User: What surface does this nanobody cover on its target, an archaeal DUF59 domain-containing protein?
Target: MPMMTDLAEEVRKALAKLRNPVSNAPEIFLECDVVIEKMGENILHIILYARDPYSPKLLIYAEAAKRIASKTPGVAKVYVEVRNHFMAEQINLMLNG
Starting nanobody: QVQLQESGGGLVQAGGSLRLSCAASGGTARIYIMAWFRQAPGKAREFAAGILVRGGGTDYEDSVKGRFTISRDNAKNTMYLQMNSLKPEDTAVYYCAAATIDYDEDYDFGYAGYYWGKGTQVTVSS

Modelled complex:
Amino acid sequence: MPMMTDLAEEVRKALAKLRNPVSNAPEIFLECDVVIEKMGENILHIILYARDPYSPKLLIYAEAAKRIASKTPGVAKVYVEVRNHFMAEQINLMLNG
Amino acid sequence: QVQLQESGGGLVQAGGSLRLSCAASGGTARIYIMAWFRQAPGKAREFAAGILVRGGGTDYEDSVKGRFTISRDNAKNTMYLQMNSLKPEDTAVYYCAAATIDYDEDYDFGYAGYYWGKGTQVTVSS
């Protein structure tokens, strides 16, 4: 491979394709600071920092991130974590339980 | 559509207690957070207490921790706010809120938003 596939960058591109159908905005990036870390060869940890600590949509973004990243070629495992939200701990239990 | 009905507000002396109720009806299966917000005259609506429907985890604004207790009866789709050691600064309209999420089959998009009750007045006199 001329460049190793940067799985984090490929996942970021895939997440950017999730668009609000009215505004055509990449809503997850407008509503969250998104950090993608490699935890192993094909394992990603995605952290969503909510810009609105009371967002009603945070669970939608987290579940979409997990599903989209899991479908990205080369990704074997995805962990999604949310932060800076008043229900973050309980949302993380739902995501990983 | 979710509908929320608050009850239990009223006038109480400082140091007293009140218990608020919020009954949810309609499309309640999609509720994942229920919360109480409050709004004093001339102020923005602010979070007071919340509960995650699945698992029952709770959180509180710092100014009410130790005095307020949120709980939920899952069978009745009713949320409660026990308000103890009330202070004049707790005077506000208290709004029940429910955050809903509509998971479509692929989770590529969905609807989420708060539904709000009409509010119930709590007045704490010195």
């Amino acid at each position: 491979m001329p460049m190793m596939t940067d799985l984090a960058e490929e996942v970021r591109k895939a997440l950017a394709k999730l668009r609000n159908p009215v505004s055509n905005a990449p809503e997850i990036f407008l509503e969250c600071d998104v950090v993608i870390e490699k935890m192993g060869e094909n394992i990603l940890h995605i952290i969503l920092y909510a810009r609105d600590p009371y967002s009603p949509k945070l669970l939608i973004y987290a579940e979409a991130a997990k599903r989209i990243a899991s479908k990205t070629p080369g990704v074997a495992k995805v962990y999604v974590e949310v932060r800076n939200h008043f229900m973050a701990e309980q949302i993380n239990l739902m995501l990983n339980g | 559509q979710v509908q929320l009905q608050e009850s239990g507000g009223g006038l109480v002396q400082a140091g007293g207690s009140l218990r608020l109720s919020c009954a949810a009806s309609g499309g309640t299966a999609r509720i994942y957070i229920m919360a109480w917000f409050r709004q004093a005259p001339g102020k923005a609506r602010e979070f007071a207490a919340g509960i995650l429907v699945r698992g029952g985890g709770t959180d509180y604004e710092d100014s009410v921790k130790g005095r307020f207790t949120i709980s939920r009866d899952n069978a009745k789709n009713t949320m409660y706010l026990q308000m103890n050691s009330l202070k004049p600064e707790d005077t506000a309209v208290y709004y029940c809120a429910a955050a809903t999420i509509d998971y479509d089959e692929d989770y590529d998009f969905g609807y989420a938003g708060y539904y709000w009750g009409k509010g119930t007045q709590v007045t704490v006199s010195s």

Reply: It covers a mostly nonpolar patch: the target's loop residues Y54, P56, F86 and M87, and helical K57, L59, I60, Q90 and M94. The binder's CDR1 and CDR3 gather around P56, CDR2 lies toward M87, Q90 and M94, and framework F47 meets Y54 and F86. Numbering runs sequentially along each chain, without an antibody scheme.

All structures and outcomes here are a model's predictions, plausible but untested by experiment. Each mutant changes the binder and is compared with the reference, the best design so far.

User: What does Y32F in CDR1 do, together with L52N in CDR2?

Reply: The mutant ranks lower, and the model cannot place it reliably. In the reference, Y32 hydrogen-bonds to the target's P56 backbone and rests against L59, while L52 lies on the target's M87 and Q90. Losing the hydroxyl or making position 52 polar could each be responsible.

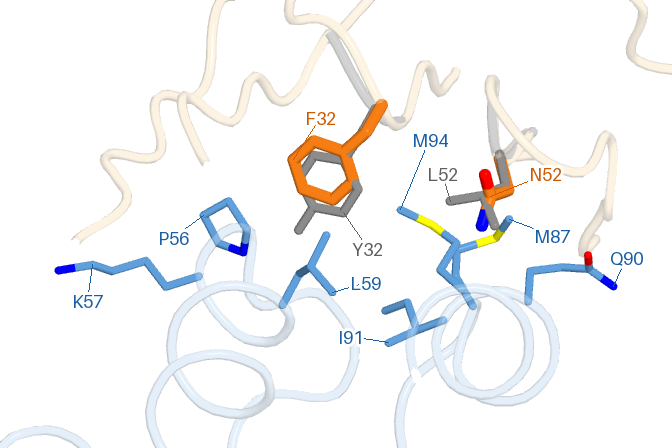
Y32F and L52N overlaid on the earlier pose near target P56, L59, M87 and Q90, with old side chains gray, new ones orange and target residues blue. These views use one predicted model apiece and draw its polar contacts as dashes; the text follows the consensus of the predictions, so the two can differ.

User: And Y107L with Y114T, both in CDR3?

Reply: The pair is predicted to be deleterious, with no dependable pose. Y107 only grazes the target's R67, whereas Y114 hydrogen-bonds to the target's Y54 backbone and covers P56. Threonine's shorter reach is the likelier problem, though it is not isolated.

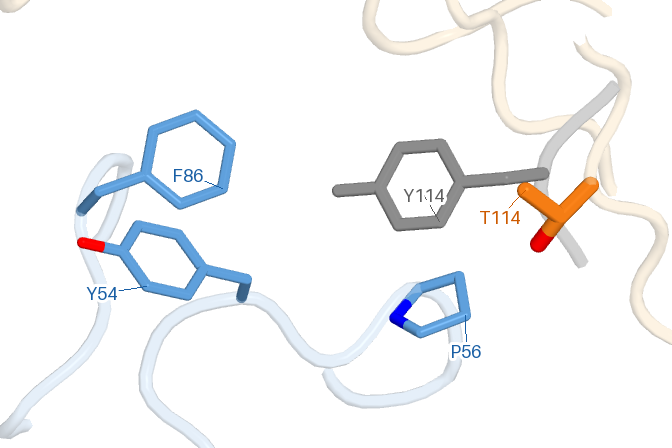
Y114T on the earlier pose, beside target Y54, P56 and F86.

User: What about I51P in CDR2?

Reply: It comes out behind in the prediction, and its placement is uncertain. I51 hardly meets the target's M87, so contacts explain little. Proline may distort the backbone leading into CDR2.

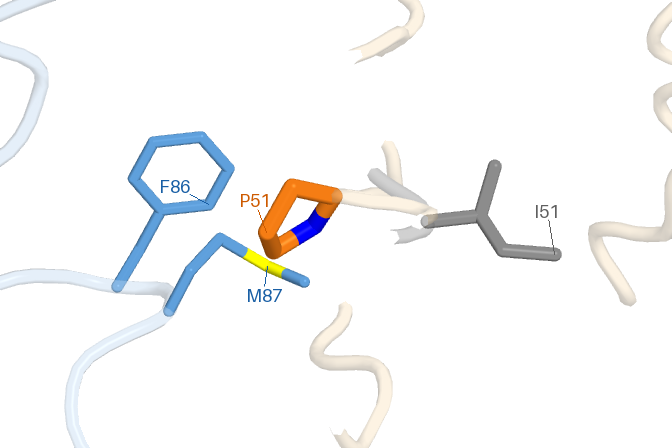
I51P on the earlier pose, near target F86 and M87.

User: How do I33F, L52M and D108N fare together?

Reply: They give a predicted loss and no trustworthy complex. I33 in CDR1 sits against the target's F86 and M87, and L52 against M87 and Q90, so differently shaped side chains may fit poorly. D108 in CDR3 only skims the target's L18, R67 and I68. No single change can be blamed.

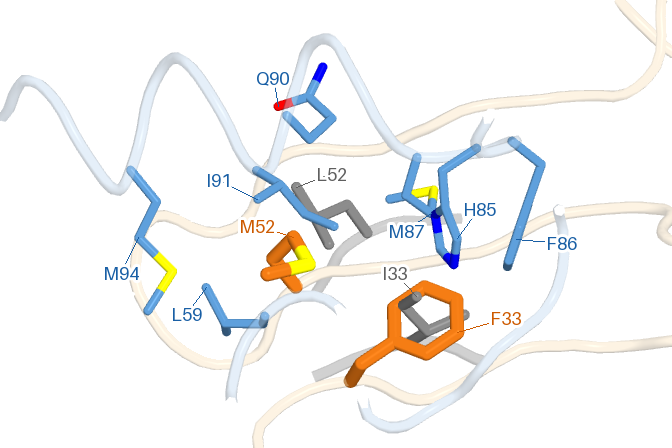
I33F and L52M by target F86, M87 and Q90.

User: What happens with D108Y and G110N in CDR3?

Reply: This mutant ranks higher and becomes the reference. Where aspartate made only glancing contacts, Y108 lies against the target's R19, whose long side chain can suit an aromatic ring. G110 brushed the target's I60, and N110 has no consistent partner. Elsewhere, binder L52 gains contact with target I91, I101 with K57, and Y107 with A64. The tyrosine may drive the gain, but asparagine could also reshape the loop.

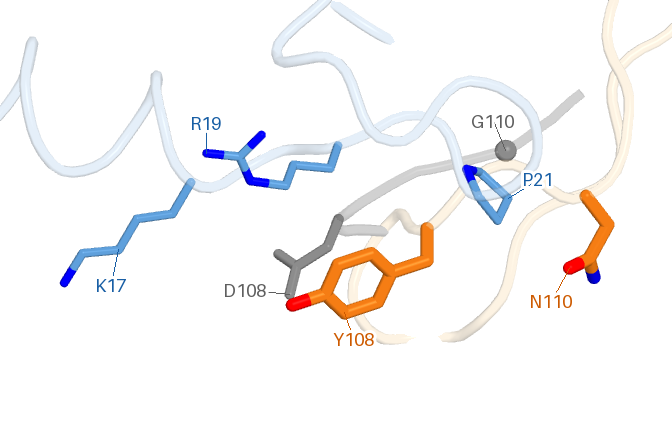
D108Y and G110N near target K17, R19 and P21, with the old binder overlaid on the new pose.

User: What does Y107D do from there?

Reply: It is predicted to be deleterious. Y107 spreads over the target's I60, A64 and R67, while aspartate just brushes P21. Binder I33 also loses target F86, and I101 loses K57. A short, charged side chain seems a poor cover for this largely nonpolar surface.

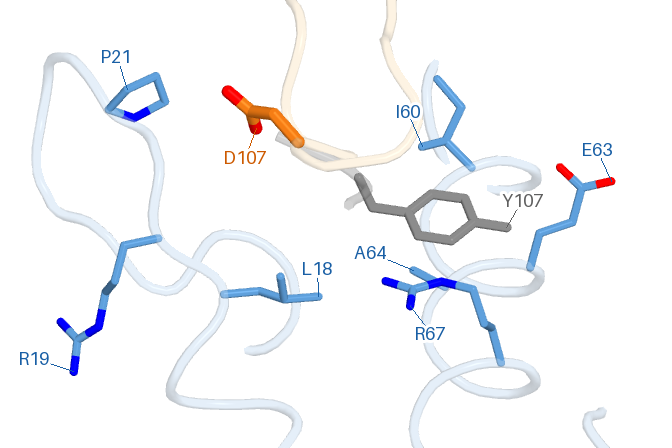
Y107D among target P21, I60, A64 and R67.

User: And G57N in CDR2?

Reply: It ranks lower. Glycine scarcely reaches the target's M87 and Q90, whereas asparagine sits against Q90 and hydrogen-bonds to it. Binder D59 gains target F86, and I101 gains L59. However, binder F37 loses target Y54, L52 loses I91, and R54 loses its salt bridge to E63. The new bond may not repay that rearrangement.

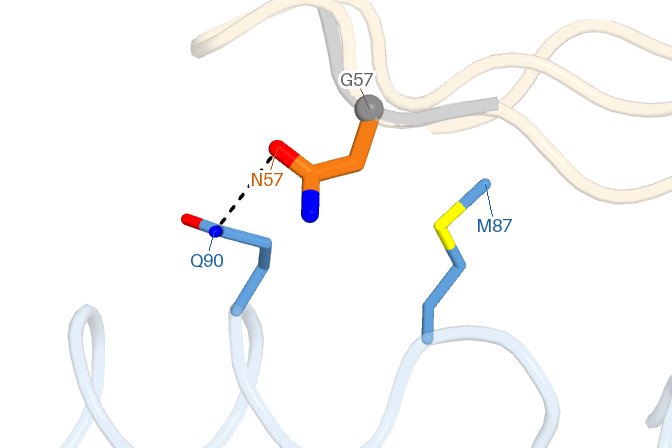
G57N beside target M87 and Q90, with the old binder overlaid on the new pose.

User: How about Y107L with Y114E?

Reply: The predicted loss is large, and no clear binding mode emerges. Leucine replaces the ring covering the target's I60, A64 and R67. Glutamate replaces the tyrosine bonded to the target's Y54 backbone, probably bringing an unwelcome charge beside Y54 and P56. Their shares cannot be separated.

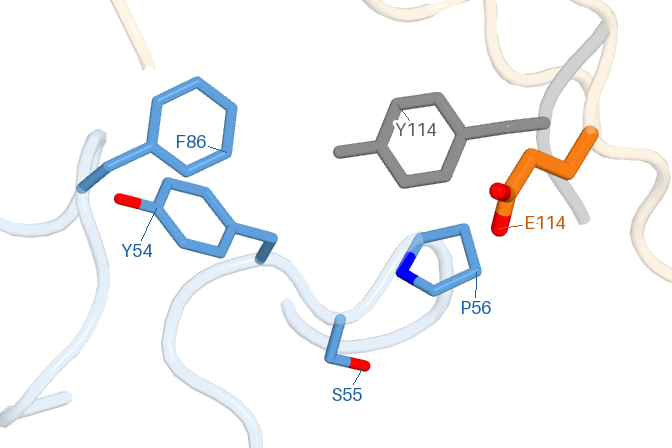
Y114E on the earlier pose, near target Y54, S55, P56 and F86.

User: What about L52V, A99L and Y114V?

Reply: Together they are predicted to be neutral, so the reference stays. V52 keeps the target's Q90 and M94 but gives up M87 and I91. V114 keeps the target's P56 but loses Y54 and the hydrogen bond. In CDR3, A99 touched only target P56, and L99 reaches F86 too. Other contacts shift, including loss of the salt bridge from binder R54 to target E63. The larger residue at 99 may offset the smaller ones.

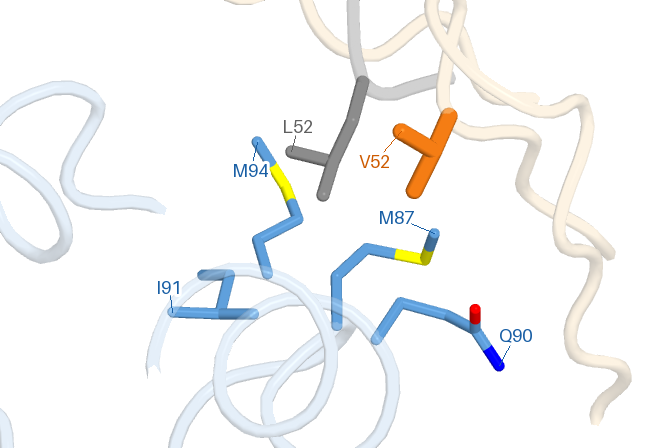
L52V by target M87, Q90, I91 and M94.

User: And I101W with G113L in CDR3?

Reply: That mutant comes out far behind in the prediction, without a credible pose. I101 fits against the target's K57 and I60, and G113 just grazes P56. Both changes add bulk, so crowding is plausible, as is a need for glycine's flexibility.

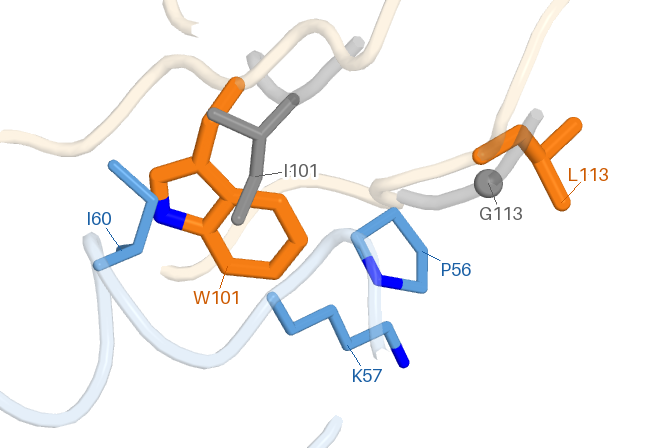
I101W and G113L near target P56, K57 and I60.

User: What comes of Y103F, D106Y and Y107F in CDR3?

Reply: A predicted loss. The pose shifts, and F103 loses the hold Y103 had on the target's I60. D106 skimmed the target's L18, and Y106 finds no lasting partner. F107 leaves the target's I60, A64 and R67 and only brushes L18. Binder I101 and A112 both lose target K57. Keeping the rings does not preserve the fit in this combination.

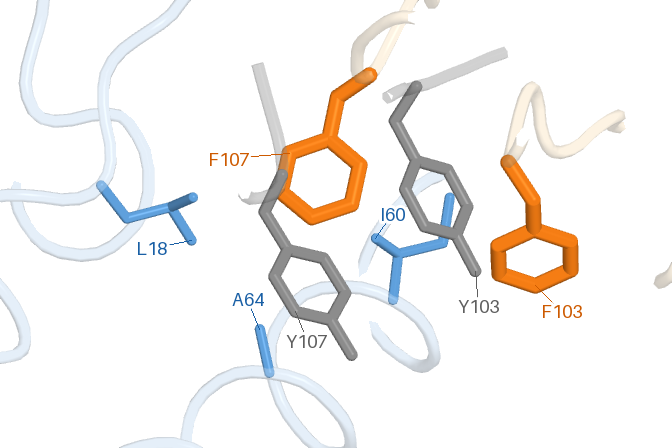
Y103F and Y107F near target L18, I60 and A64, with the old binder overlaid on the new pose.

User: How do Y32I, R54H and Y114F fare?

Reply: They rank far lower, leaving the binder's position unresolved. In the reference, Y32 hydrogen-bonds to the target's backbone at P56 and K57, and Y114 does so at Y54. Neither replacement has a hydroxyl. Histidine is also unlikely to keep binder R54's salt bridge to target E63 or its reach to M94. Any of these could matter.

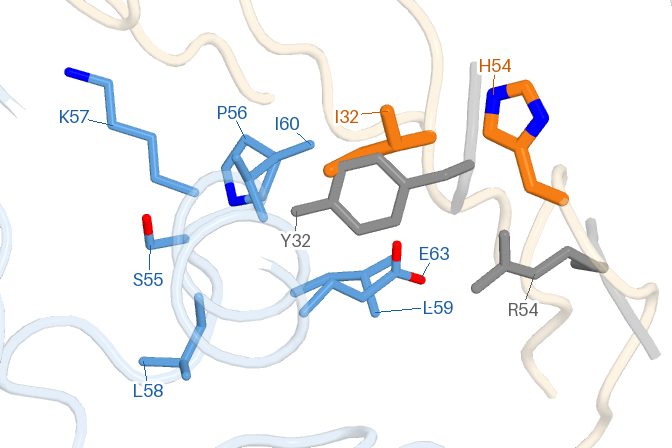
Y32I and R54H near target P56, K57, L59 and E63.

User: And L52D, G57S and A99L?

Reply: The set is predicted to be strongly deleterious, and the model settles on no pose. L52 covers the target's M87, Q90, I91 and M94, where a charge would probably be costly. G57 lies at that patch's edge, and A99 on target P56. Since A99L appeared in a neutral mutant, suspicion falls more on the CDR2 changes.

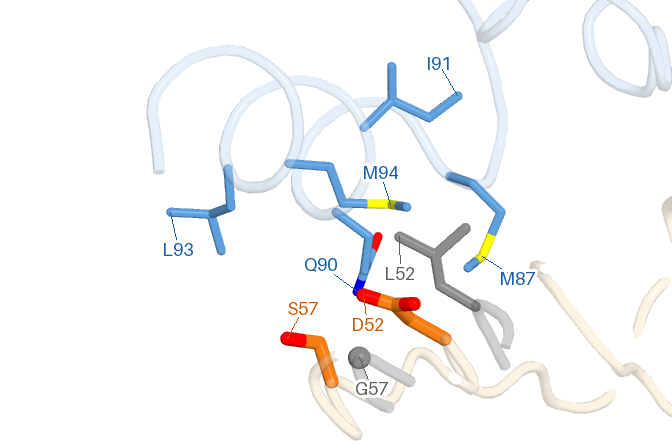
L52D and G57S beside target M87, Q90, I91 and M94.

User: What does A99P do alone?

Reply: It brings a large predicted loss and no reliable placement. Alanine rests on the target's P56. Proline is also nonpolar, but it removes a backbone NH and may deform the base of CDR3.

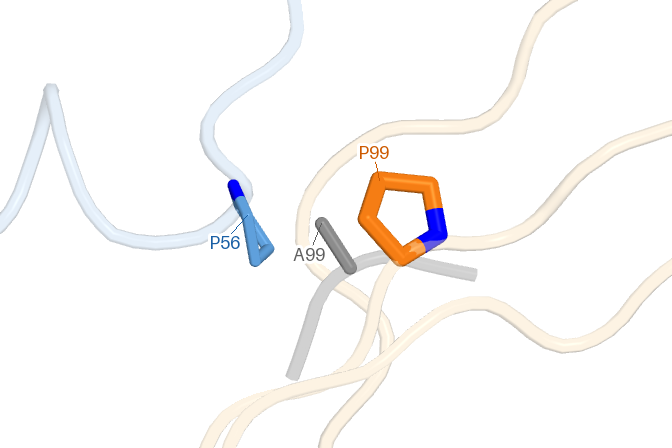
A99P next to target P56.

User: And Y114L alone?

Reply: It ranks far lower, with the complex poorly defined. Leucine cannot make tyrosine's hydrogen bond to the target's Y54 backbone, and probably covers Y54 and P56 less well. Valine was tolerated here alongside L52V and A99L, so the need for tyrosine seems to depend on its surroundings.

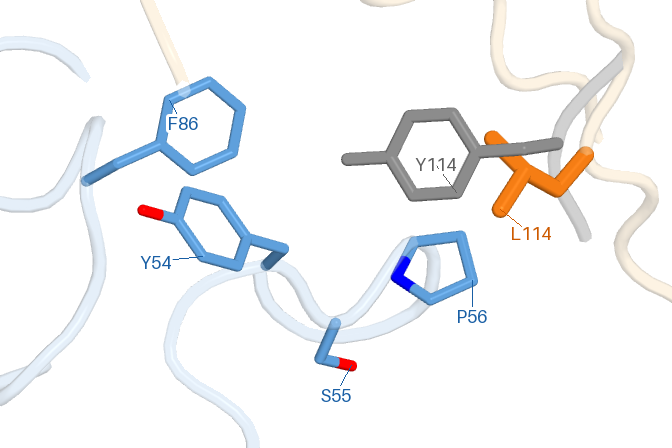
Y114L on the earlier pose, by target Y54, P56 and F86.

User: What about A99I?

Reply: It is predicted to be beneficial and joins the reference. Isoleucine keeps alanine's contact with the target's P56 and extends to F86, probably filling nonpolar space without proline's backbone constraint. Binder I101 trades target K57 for L59, A112 gains P56, and Y103 trades I60 for a hydrogen bond to E63.

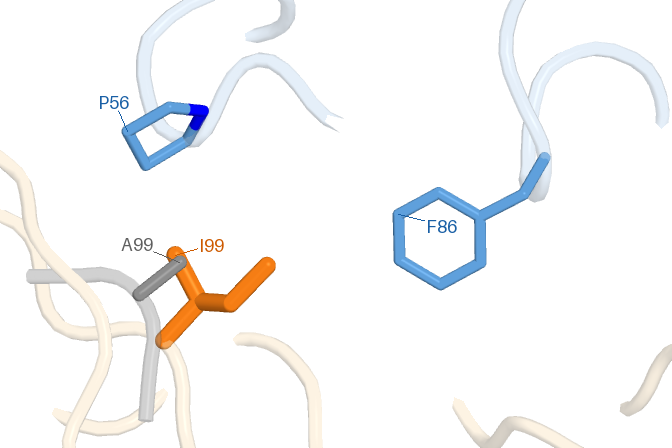
A99I with target P56 and F86.

User: How do I51L, F109Y and Y111D fare?

Reply: This mutant comes out ahead in the prediction, and all its changes are kept. In CDR3, F109 lay against the target's L18, E27, I28 and Y61; Y109 instead covers R19, N20 and P21 and hydrogen-bonds to E27. Y111 only grazed the target's I60, while D111 forms a salt bridge with K57. L51, like isoleucine, hardly meets target M87. Binder F47 also gains target Y54, and N110 gains I60. The new polar pairings plausibly help, but neither is isolated.

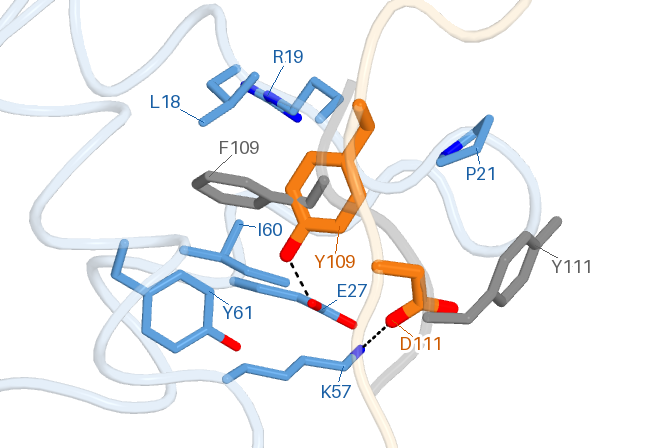
F109Y and Y111D among target R19, P21, E27 and K57.

User: Which design is best overall?

Reply: That last mutant, carrying I51L, A99I, D108Y, F109Y, G110N and Y111D. It ranks far higher than the start, and its interface is predicted with confidence.
Final nanobody: QVQLQESGGGLVQAGGSLRLSCAASGGTARIYIMAWFRQAPGKAREFAAGLLVRGGGTDYEDSVKGRFTISRDNAKNTMYLQMNSLKPEDTAVYYCAAITIDYDEDYYYNDAGYYWGKGTQVTVSS

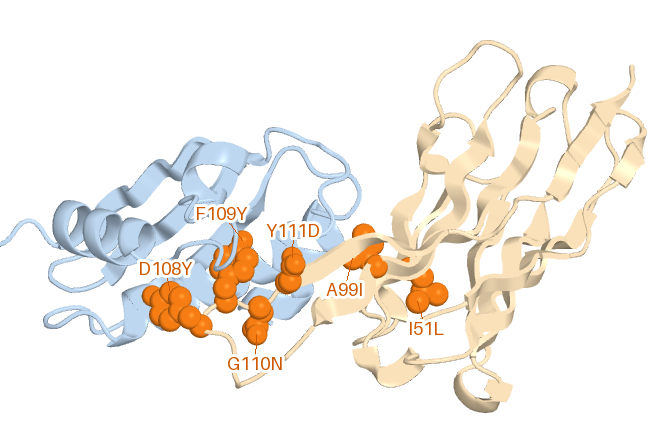
The final complex, with the target pale blue, the binder pale orange and side chains that differ from the start as orange spheres.

User: So what does this target want from a binder?

Reply: The predictions favor nonpolar cover over the target's Y54, P56 and F86, with hydrogen bonds to the nearby backbone. Binder tyrosines at 32 and 114 supply those bonds, while I33, F37, F47 and I99 supply cover. Isoleucine at 99 is the one gain traced to a single change. Aliphatic side chains at binder 52 and 101 suit the target's Q90, M94 and I60.

At the edge, the predictions favor tyrosines at binder 108 and 109 against the target's L18 to P21 loop and E27, and aspartate at 111 facing K57, though these arrived with other changes.

They disfavor proline at binder 51 or 99, aspartate at 107, asparagine at 57, and replacing Y114 with leucine alone. Less certainly, they argue against polar residues at 52, charge at 114 and extra bulk at 101 or 113.